Engineer: A phenylalanine on one of the target's helices sits where the antibody's VH and VL loops meet. The target is the bromodomain of the Caenorhabditis elegans nucleosome-remodeling factor subunit NURF301-like.

Target sequence: QLTRADYTHVFELLELLLEHRMSTPFRNPVDLNEFPDYEKFIKKPMDLSTITKKVERTEYLYLSQFVNDVNQMFENAKTYNPKGNAVFKCAETMQEVFDKKLIDV

Starting Fv: VH: QVQLQQSRAELARPGASVKMSCKASGYTFTILQLQWVKQRPGQALEWIGYISQFFGKTKNNQKFKDKATLTADKSSSTAYMQLSSLTSDDSAVYYCARRGFIRDYWGQGTTLTVSS VL: DIVLTQSPAILSVTPGDSVSLSCRASQSVGINLHWYQQRSHESPRLLITYAPILASGIPSRFSGNGSGTDFTLNINSVETEDFGMYFCQQRELETATFGGGTKLEIK

Backbone model:
Amino acid sequence: QLTRADYTHVFELLELLLEHRMSTPFRNPVDLNEFPDYEKFIKKPMDLSTITKKVERTEYLYLSQFVNDVNQMFENAKTYNPKGNAVFKCAETMQEVFDKKLIDV
Amino acid sequence: QVQLQQSRAELARPGASVKMSCKASGYTFTILQLQWVKQRPGQALEWIGYISQFFGKTKNNQKFKDKATLTADKSSSTAYMQLSSLTSDDSAVYYCARRGFIRDYWGQGTTLTVSS
Amino acid sequence: DIVLTQSPAILSVTPGDSVSLSCRASQSVGINLHWYQQRSHESPRLLITYAPILASGIPSRFSGNGSGTDFTLNINSVETEDFGMYFCQQRELETATFGGGTKLEIK
Repeated sequence: QLTRADYTHVFELLELLLEHRMSTPFRNPVDLNEFPDYEKFIKKPMDLSTITKKVERTEYLYLSQFVNDVNQMFENAKTYNPKGNAVFKCAETMQEVFDKKLIDV
Repeated sequence: QVQLQQSRAELARPGASVKMSCKASGYTFTILQLQWVKQRPGQALEWIGYISQFFGKTKNNQKFKDKATLTADKSSSTAYMQLSSLTSDDSAVYYCARRGFIRDYWGQGTTLTVSS
Repeated sequence: DIVLTQSPAILSVTPGDSVSLSCRASQSVGINLHWYQQRSHESPRLLITYAPILASGIPSRFSGNGSGTDFTLNINSVETEDFGMYFCQQRELETATFGGGTKLEIK
């Protein structure tokens, strides 16, 4: 279960992601009408709006559950998009920023 | 630093509409979630609703669903609240605020006076 | 609708006193309860979020506790700048409700 310190760490980490200029591809669930083959490649969709709702509803019991959802979001982008694609590059950059901040918490 | 600058005081007649603004400046406007709050003189805070440009969503308190319309203009970094069908009960200070997790930023408030 | 009832309505104290302000919800809000301060002629500011978590930049003399329906804001050794209004707020599914407020005034 999240402790008082874990909630503060989750808030700081989530605000970092939300405020990053490269967050645009991750803000909302991937639109399956625009990408009808998405479900063939991605079994656990994840995005910042879903993560934000789970944080606001205190649904994460442990910090690791939050971290797993963030990692899933970036891995989905790297799986669906070819290396070198703009969204792939956004995922790489944001993953690095997230990993660096996570070490500090 | 995030700063929220609200439009000047408004004087209006019953039945009219007003549109007040909240201009955001600072590092990350496009991810701001702005809330609007009403406070009549000497009274409690009332939550009106929020608008999120980041998530493309708005949500209103049911009490204000037909009273307040929330919009935003990304190019000018400005959120707006339009109040319609004004009555004397609408006379209040209206605040905009950035809703965060461990930080909020509040505008200075816009005073609306509705009188005959 | 969730109703937040704050008590007392007015609390008169001398600087240096320690005080507790109460907020009671009509139904459980878990730990999704927040506290705001509003000094005379100022905008509100966030003091406490998610029941016990201090907002950024808030002095440690402020603390919060509670879960479910009963919540408390504590001010250890009230300072002169602490006088003003205190509001609790619940947030549920992207909505919010404020309590009626407690006025902390100098005795």

Analyst: That residue is Phe11. Numbering is sequential along each chain, and residues without a VH or VL label are the target's. All structures and outcomes here are computed predictions, untested by experiment.

Engineer: Call the best design so far the parent. With VH Ile31Asp, Phe101Leu and Asp104Ser plus VL Glu94Asp, is predicted binding stronger or weaker?

Analyst: Weaker. The parent rests VH Ile31 against Leu18 and Glu19, and fits VH Phe101 among Phe11, Leu14, Glu15, Val55 and Glu56. An aspartate near Glu19 may be repelled, but the mutant cannot be placed reliably, so the cause is uncertain.

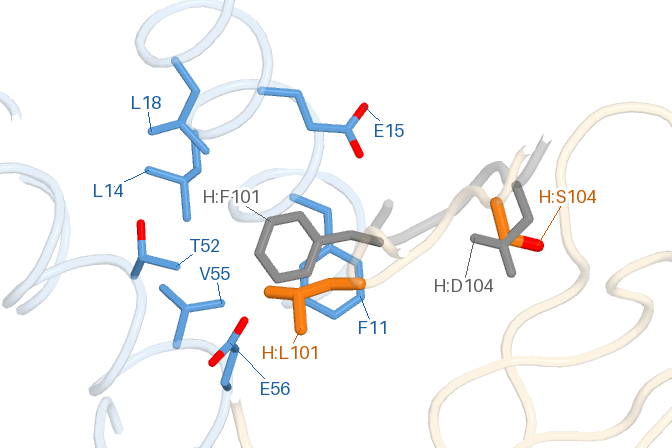
VH Phe101Leu and Asp104Ser overlaid on the parent's pose near Phe11, Glu15 and Glu56, with old side chains gray, new ones orange and target residues blue. Throughout, dashed lines are the polar contacts of just the one model drawn; the discussion ignores those that don't recur across predictions.

Engineer: Does the mutant with VL Thr49Ile, Tyr50Trp, Ile53Leu and Glu94Asn retain less affinity than the parent?

Analyst: Yes, it is predicted to retain less. VL Tyr50 touches Phe11, Glu56 and Thr58 and hydrogen-bonds to the Glu56 backbone, whereas tryptophan keeps only Phe11. VL Leu53 trades Tyr7 and Phe11 for Arg4. Either change could contribute.

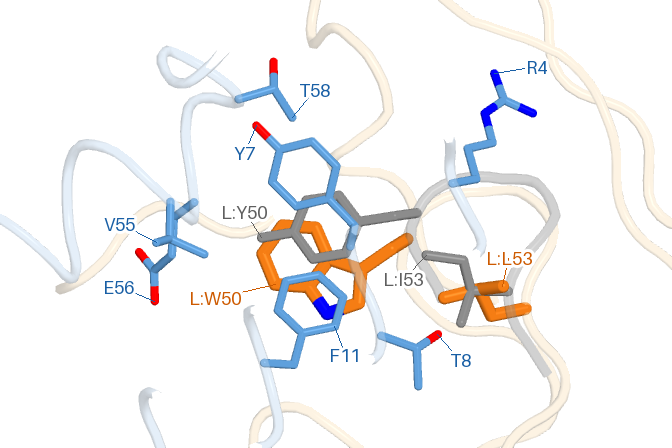
VL Tyr50Trp and Ile53Leu with Arg4, Tyr7, Phe11 and Glu56.

Engineer: Can VH Phe55Leu out-bind the parent?

Analyst: No, the prediction is a tie, so the parent stays. Leucine keeps Ser49 and exchanges Leu18 and Thr52 for Lys53. VH Phe54 and VH Phe101 pick up Thr52, perhaps compensating.

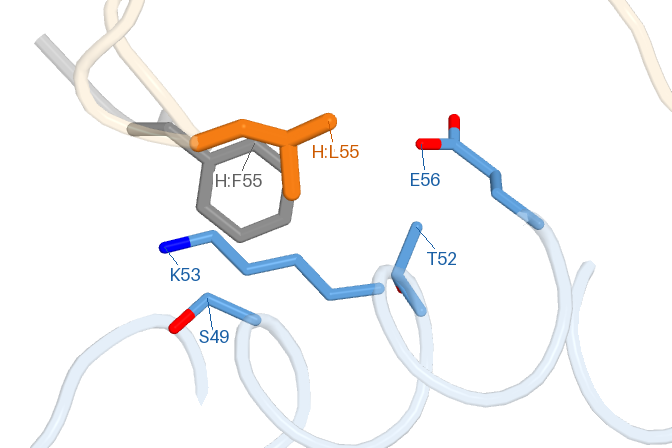
VH Phe55Leu near Ser49, Thr52 and Lys53, with the parent overlaid on the mutant's pose.

Engineer: Is VH Ile102Leu an upgrade?

Analyst: Yes, a predicted upgrade, and it is carried forward. This CDR-H3 residue keeps Phe11 and now reaches Thr8. Moving the branch farther from the backbone probably fits the helix surface better.

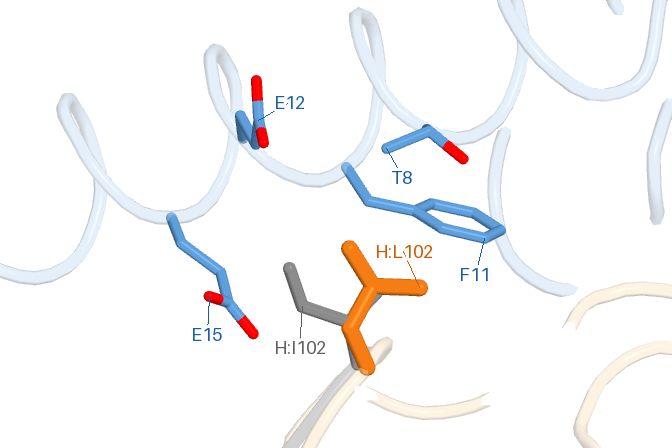
VH Ile102Leu with Thr8, Phe11, Glu12 and Glu15.

Engineer: Pick the word for binding with VL Thr95Val: stronger or weaker?

Analyst: Neither; it is modelled as about equal and is not kept. Neither side chain at this CDR-L3 position makes lasting contact with the target.

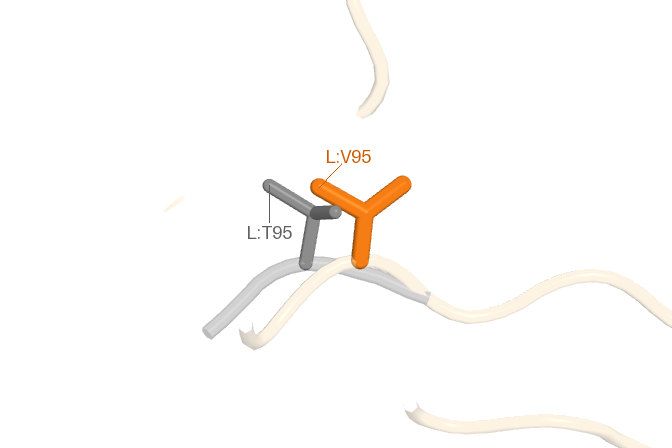
VL Thr95Val, with no target residue close enough to draw.

Engineer: Does VH Phe101Leu on its own retain less affinity than the parent?

Analyst: Yes, far less in the prediction. Leucine keeps Phe11, Leu14 and Glu15 and adds Leu18, but gives up Val55 and Glu56. VL Tyr50 also loses Thr58 and shifts its hydrogen bond off the Glu56 backbone. In this parent, the ring seems useful for spanning two helices.

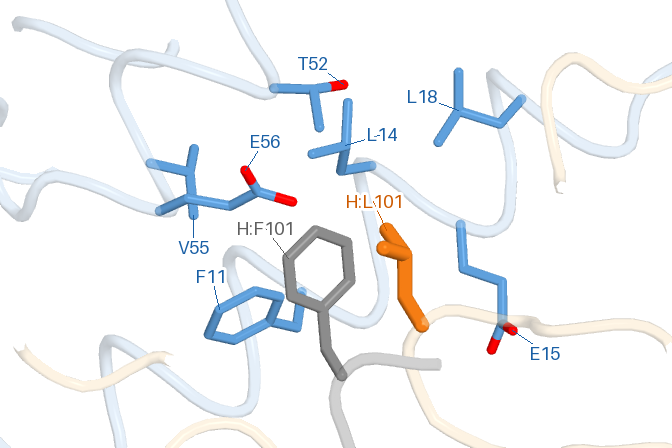
VH Phe101Leu with Phe11, Leu14, Leu18, Val55 and Glu56.

Engineer: Can VH Arg99Tyr out-bind the parent?

Analyst: No, it is predicted to fall far short. Neither residue holds on to the target, yet VH Phe101 loses Val55 and Glu56, and VH Phe54 loses Ser23. The arginine may support the shape of CDR-H3.

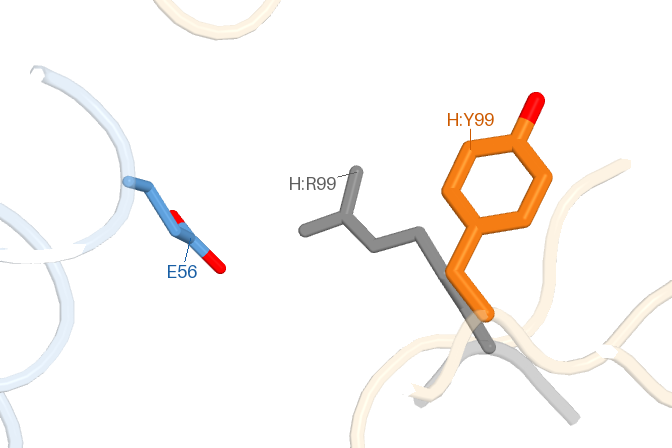
VH Arg99Tyr with Glu56.

Engineer: Is the combination of VH Ile31His, Gly100Thr and Phe101Leu with VL Glu92Phe an upgrade?

Analyst: Yes, a computed upgrade, and it becomes the parent. VH Ile31 has no stable contact by now, whereas histidine hydrogen-bonds to Ser23 and lies against Arg27. VH Gly100 only grazes Glu15, while threonine hydrogen-bonds to it and touches Glu19. The VH Leu102 backbone also bonds to Glu15, and VL Phe92 brushes Arg57.

VH Leu101 makes the same contacts as it does when introduced alone, so its companions apparently offset its cost. Surrounding the Glu15 carboxylate with hydrogen-bond donors is a plausible reason, though no single replacement can take the credit.

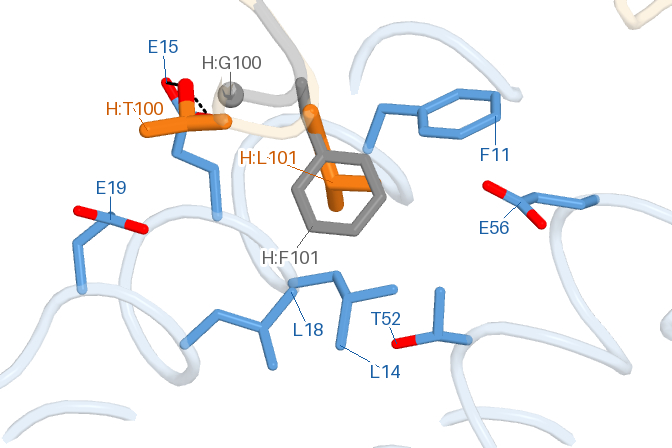
VH Phe101Leu and Gly100Thr near Glu15, Leu18 and Glu19, with the parent overlaid on the mutant's pose.

Engineer: Stronger or weaker with VH Ser52Asn?

Analyst: Stronger, by prediction, and it is kept. Neither residue at this CDR-H2 position engages the target. The only new feature is VH Arg98 approaching the similarly charged Arg27, so the contacts do not explain the gain.

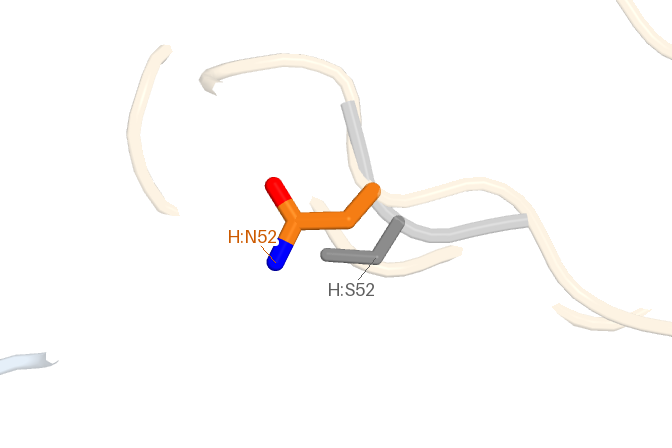
VH Ser52Asn, with no target residue within drawing range.

Engineer: Does the mutant with VH His31Asp, Phe54Lys and Arg103Ser plus VL Pro52Ser retain less affinity?

Analyst: Yes, less is expected. VH Asp31 gains a salt bridge to Arg27 but drops the Ser23 hydrogen bond, and VH Arg98 loses its salt bridge to Glu19. VH Lys54 and VL Ser52 only skim Thr24 and Arg4, respectively, where their predecessors pack. The new charge pair seems insufficient to cover these losses.

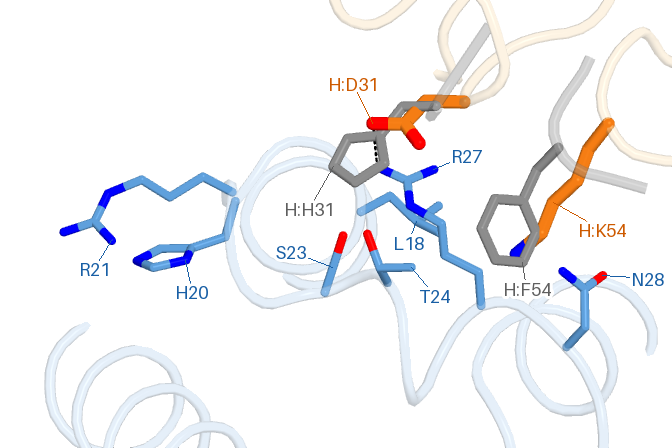
VH His31Asp and Phe54Lys with Ser23, Thr24, Arg27 and Asn28.

Engineer: Can VL Tyr50Phe out-bind the parent?

Analyst: No, its modelled binding falls short. The CDR-L2 ring still lies against Phe11 and Glu56, but the hydrogen bond to Glu56 disappears with the hydroxyl. That suggests the polar tip matters.

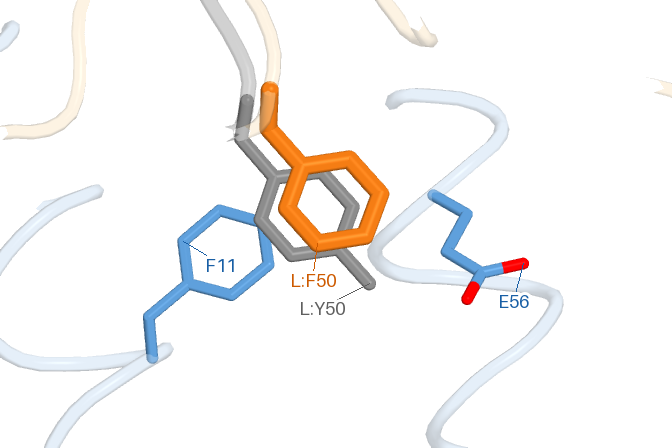
VL Tyr50Phe with Phe11 and Glu56.

Engineer: Is VH Gln53Pro an upgrade?

Analyst: No, more of a predicted sidegrade, so glutamine stays. Neither residue settles against the target. VH His31 gains a backbone hydrogen bond to Arg27, while VH Arg98 loses both attraction to Glu19 and repulsion from Arg27. These shifts may cancel.

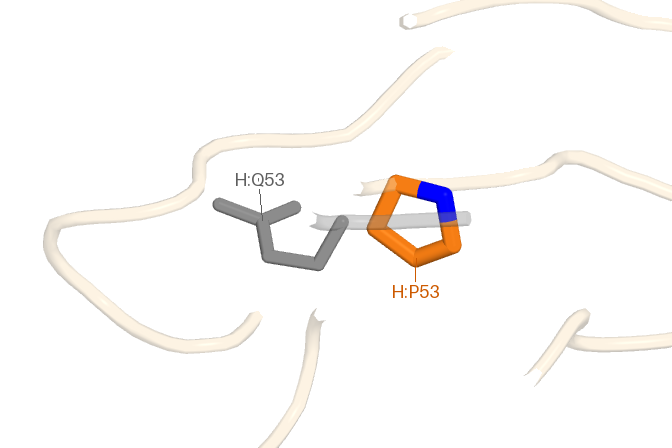
VH Gln53Pro, with no target residue near enough to show.

Engineer: Which word fits VH Arg98Lys and Leu102Val with VL Tyr50Phe and Pro52Thr: stronger or weaker?

Analyst: Weaker, by a large predicted margin. In the parent, these positions make polar bonds to Glu19, Glu15, Glu56 and Arg4, respectively. Disturbing them together may be too much, but the mutant has no trustworthy bound structure to inspect.

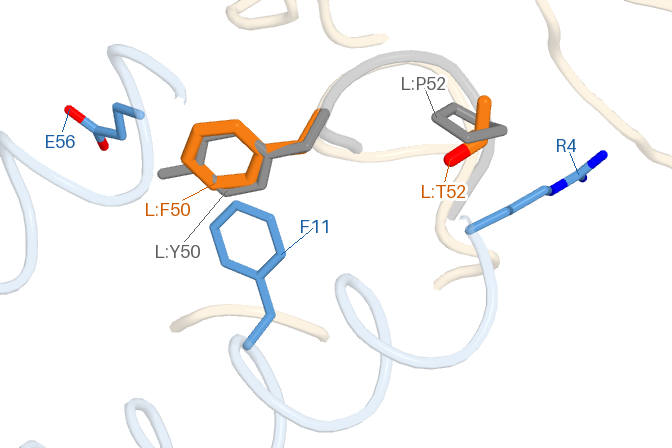
VL Tyr50Phe and Pro52Thr overlaid on the parent's pose near Arg4, Phe11 and Glu56.

Engineer: Does VH Thr28Ile with VL Gly30Phe, Pro52Ser and Leu93Ser retain less affinity than the parent?

Analyst: No, it is predicted to hold more, and all four are carried forward. From previously idle positions, VH Ile28 reaches Arg21 and VL Phe30 reaches Arg57. VL Phe92 also settles against Arg57, and VL Asn32 hydrogen-bonds to Glu56. Arginine's long stem and flat charged head suit aliphatic and aromatic partners.

Together these gains may outweigh VL Ser52 loosening from Arg4 and VH Leu101 losing its packing with Phe11 and Glu15. VL Ser93 has no lasting contact.

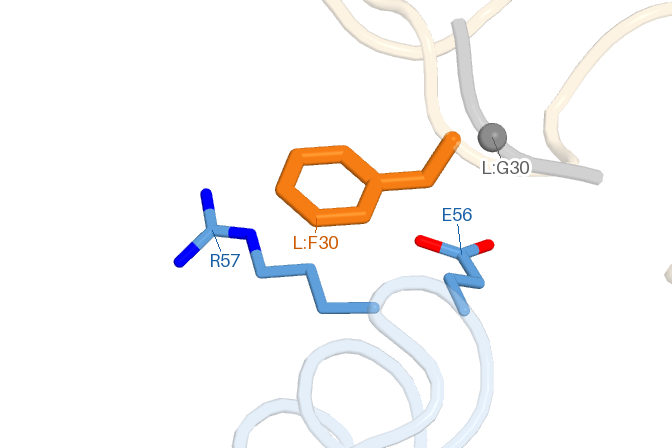
VL Gly30Phe with Glu56 and Arg57.

Engineer: Can VH Leu102Tyr out-bind the parent?

Analyst: No, it falls far short in the prediction. Tyrosine hydrogen-bonds to Glu12 but loses leucine's packing against Phe11 and Glu15, along with the backbone bond to Glu15. The ring is probably too bulky to sit the same way.

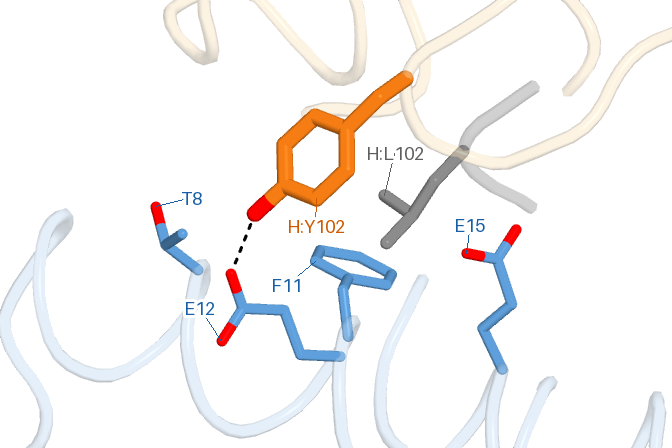
VH Leu102Tyr with Thr8, Phe11, Glu12 and Glu15.

Engineer: Is VH Phe54Glu an upgrade?

Analyst: No, a computed sidegrade, and it is not kept. VH Phe54 has no persistent contact in this parent, and glutamate only grazes Thr24 and Arg27 without forming a salt bridge.

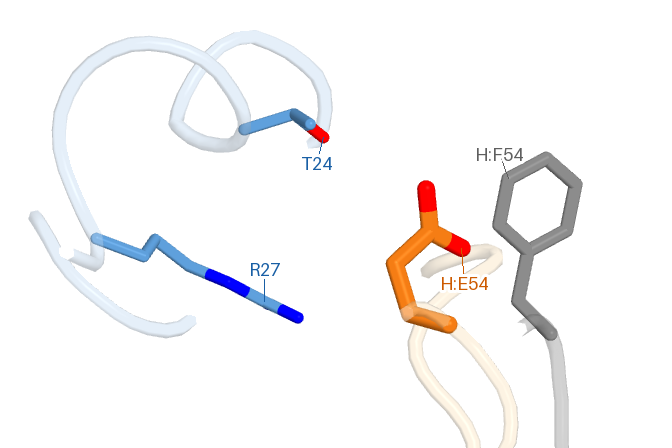
VH Phe54Glu with Thr24 and Arg27.

Engineer: Stronger or weaker with VH Leu101Val and Leu102Ser plus VL Tyr50Lys and Ser52Arg?

Analyst: Much weaker, by prediction. No dependable pose emerges, so any explanation is tentative. Shortening both leucines could strip packing from Phe11, Leu14 and Leu18, lysine removes the ring beside Phe11, and VL Arg52 might repel Arg4.

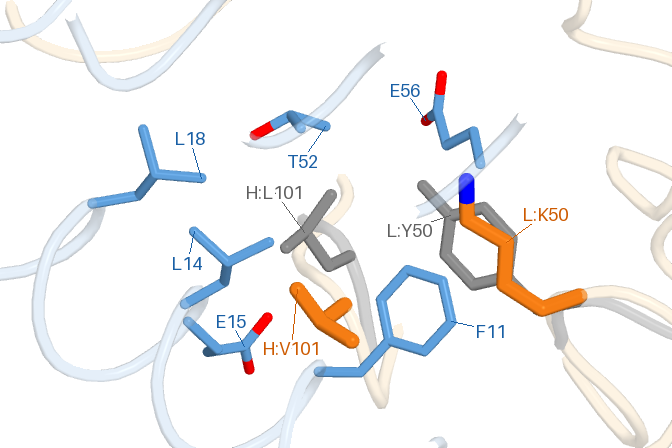
VH Leu101Val and VL Tyr50Lys overlaid on the parent's pose near Phe11, Leu14, Leu18 and Glu56.

Engineer: Which design comes out best overall?

Analyst: The one carrying VH Thr28Ile, Ile31His, Ser52Asn, Gly100Thr, Phe101Leu and Ile102Leu, with VL Gly30Phe, Pro52Ser, Glu92Phe and Leu93Ser. It is predicted to bind far better than the start, with a confidently modelled interface.

Final Fv: VH: QVQLQQSRAELARPGASVKMSCKASGYIFTHLQLQWVKQRPGQALEWIGYINQFFGKTKNNQKFKDKATLTADKSSSTAYMQLSSLTSDDSAVYYCARRTLLRDYWGQGTTLTVSS VL: DIVLTQSPAILSVTPGDSVSLSCRASQSVFINLHWYQQRSHESPRLLITYASILASGIPSRFSGNGSGTDFTLNINSVETEDFGMYFCQQRFSETATFGGGTKLEIK

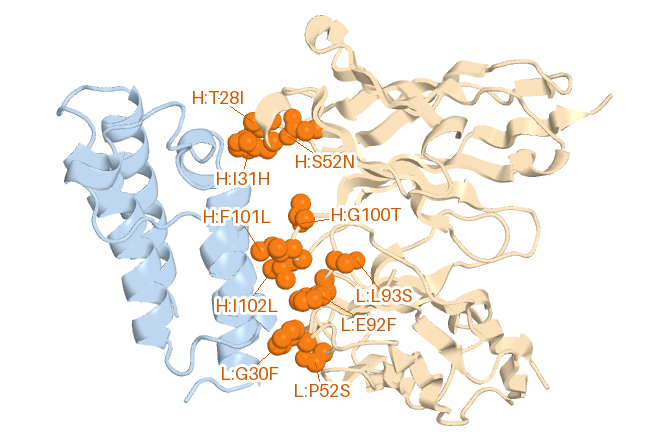
The whole final complex, with the target pale blue, the binder pale orange and side chains that differ from the start as orange spheres.

Engineer: What does this target want from a binder?

Analyst: The predictions favor a CDR-H3 that serves both the acidic and the hydrophobic residues of the Phe11 helix. VH Thr100 and the backbones of VH Leu101 and VH Leu102 hydrogen-bond to Glu15, while VH Arg98 pairs with Glu19. Leucine beats isoleucine and tyrosine at VH 102, against Phe11. VH Leu101 covers Leu14 and Leu18, though it succeeds only alongside other replacements.

They also favor tyrosine at VL 50, with a ring for Phe11 and a hydroxyl for Glu56, flanked by VL Ile31, VL Asn32 and VL Ile53. At the rim, the preferred combinations put polar VH His31 by Ser23 and Thr24, aliphatic VH Ile28 on Arg21, and aromatic VL Phe30 and VL Phe92 on Arg57.

They argue against removing the VL Tyr50 hydroxyl, replacing several central contacts with smaller side chains at once, or putting tyrosine at VH 102 or VH 99, even though the latter has no steady contact with the target.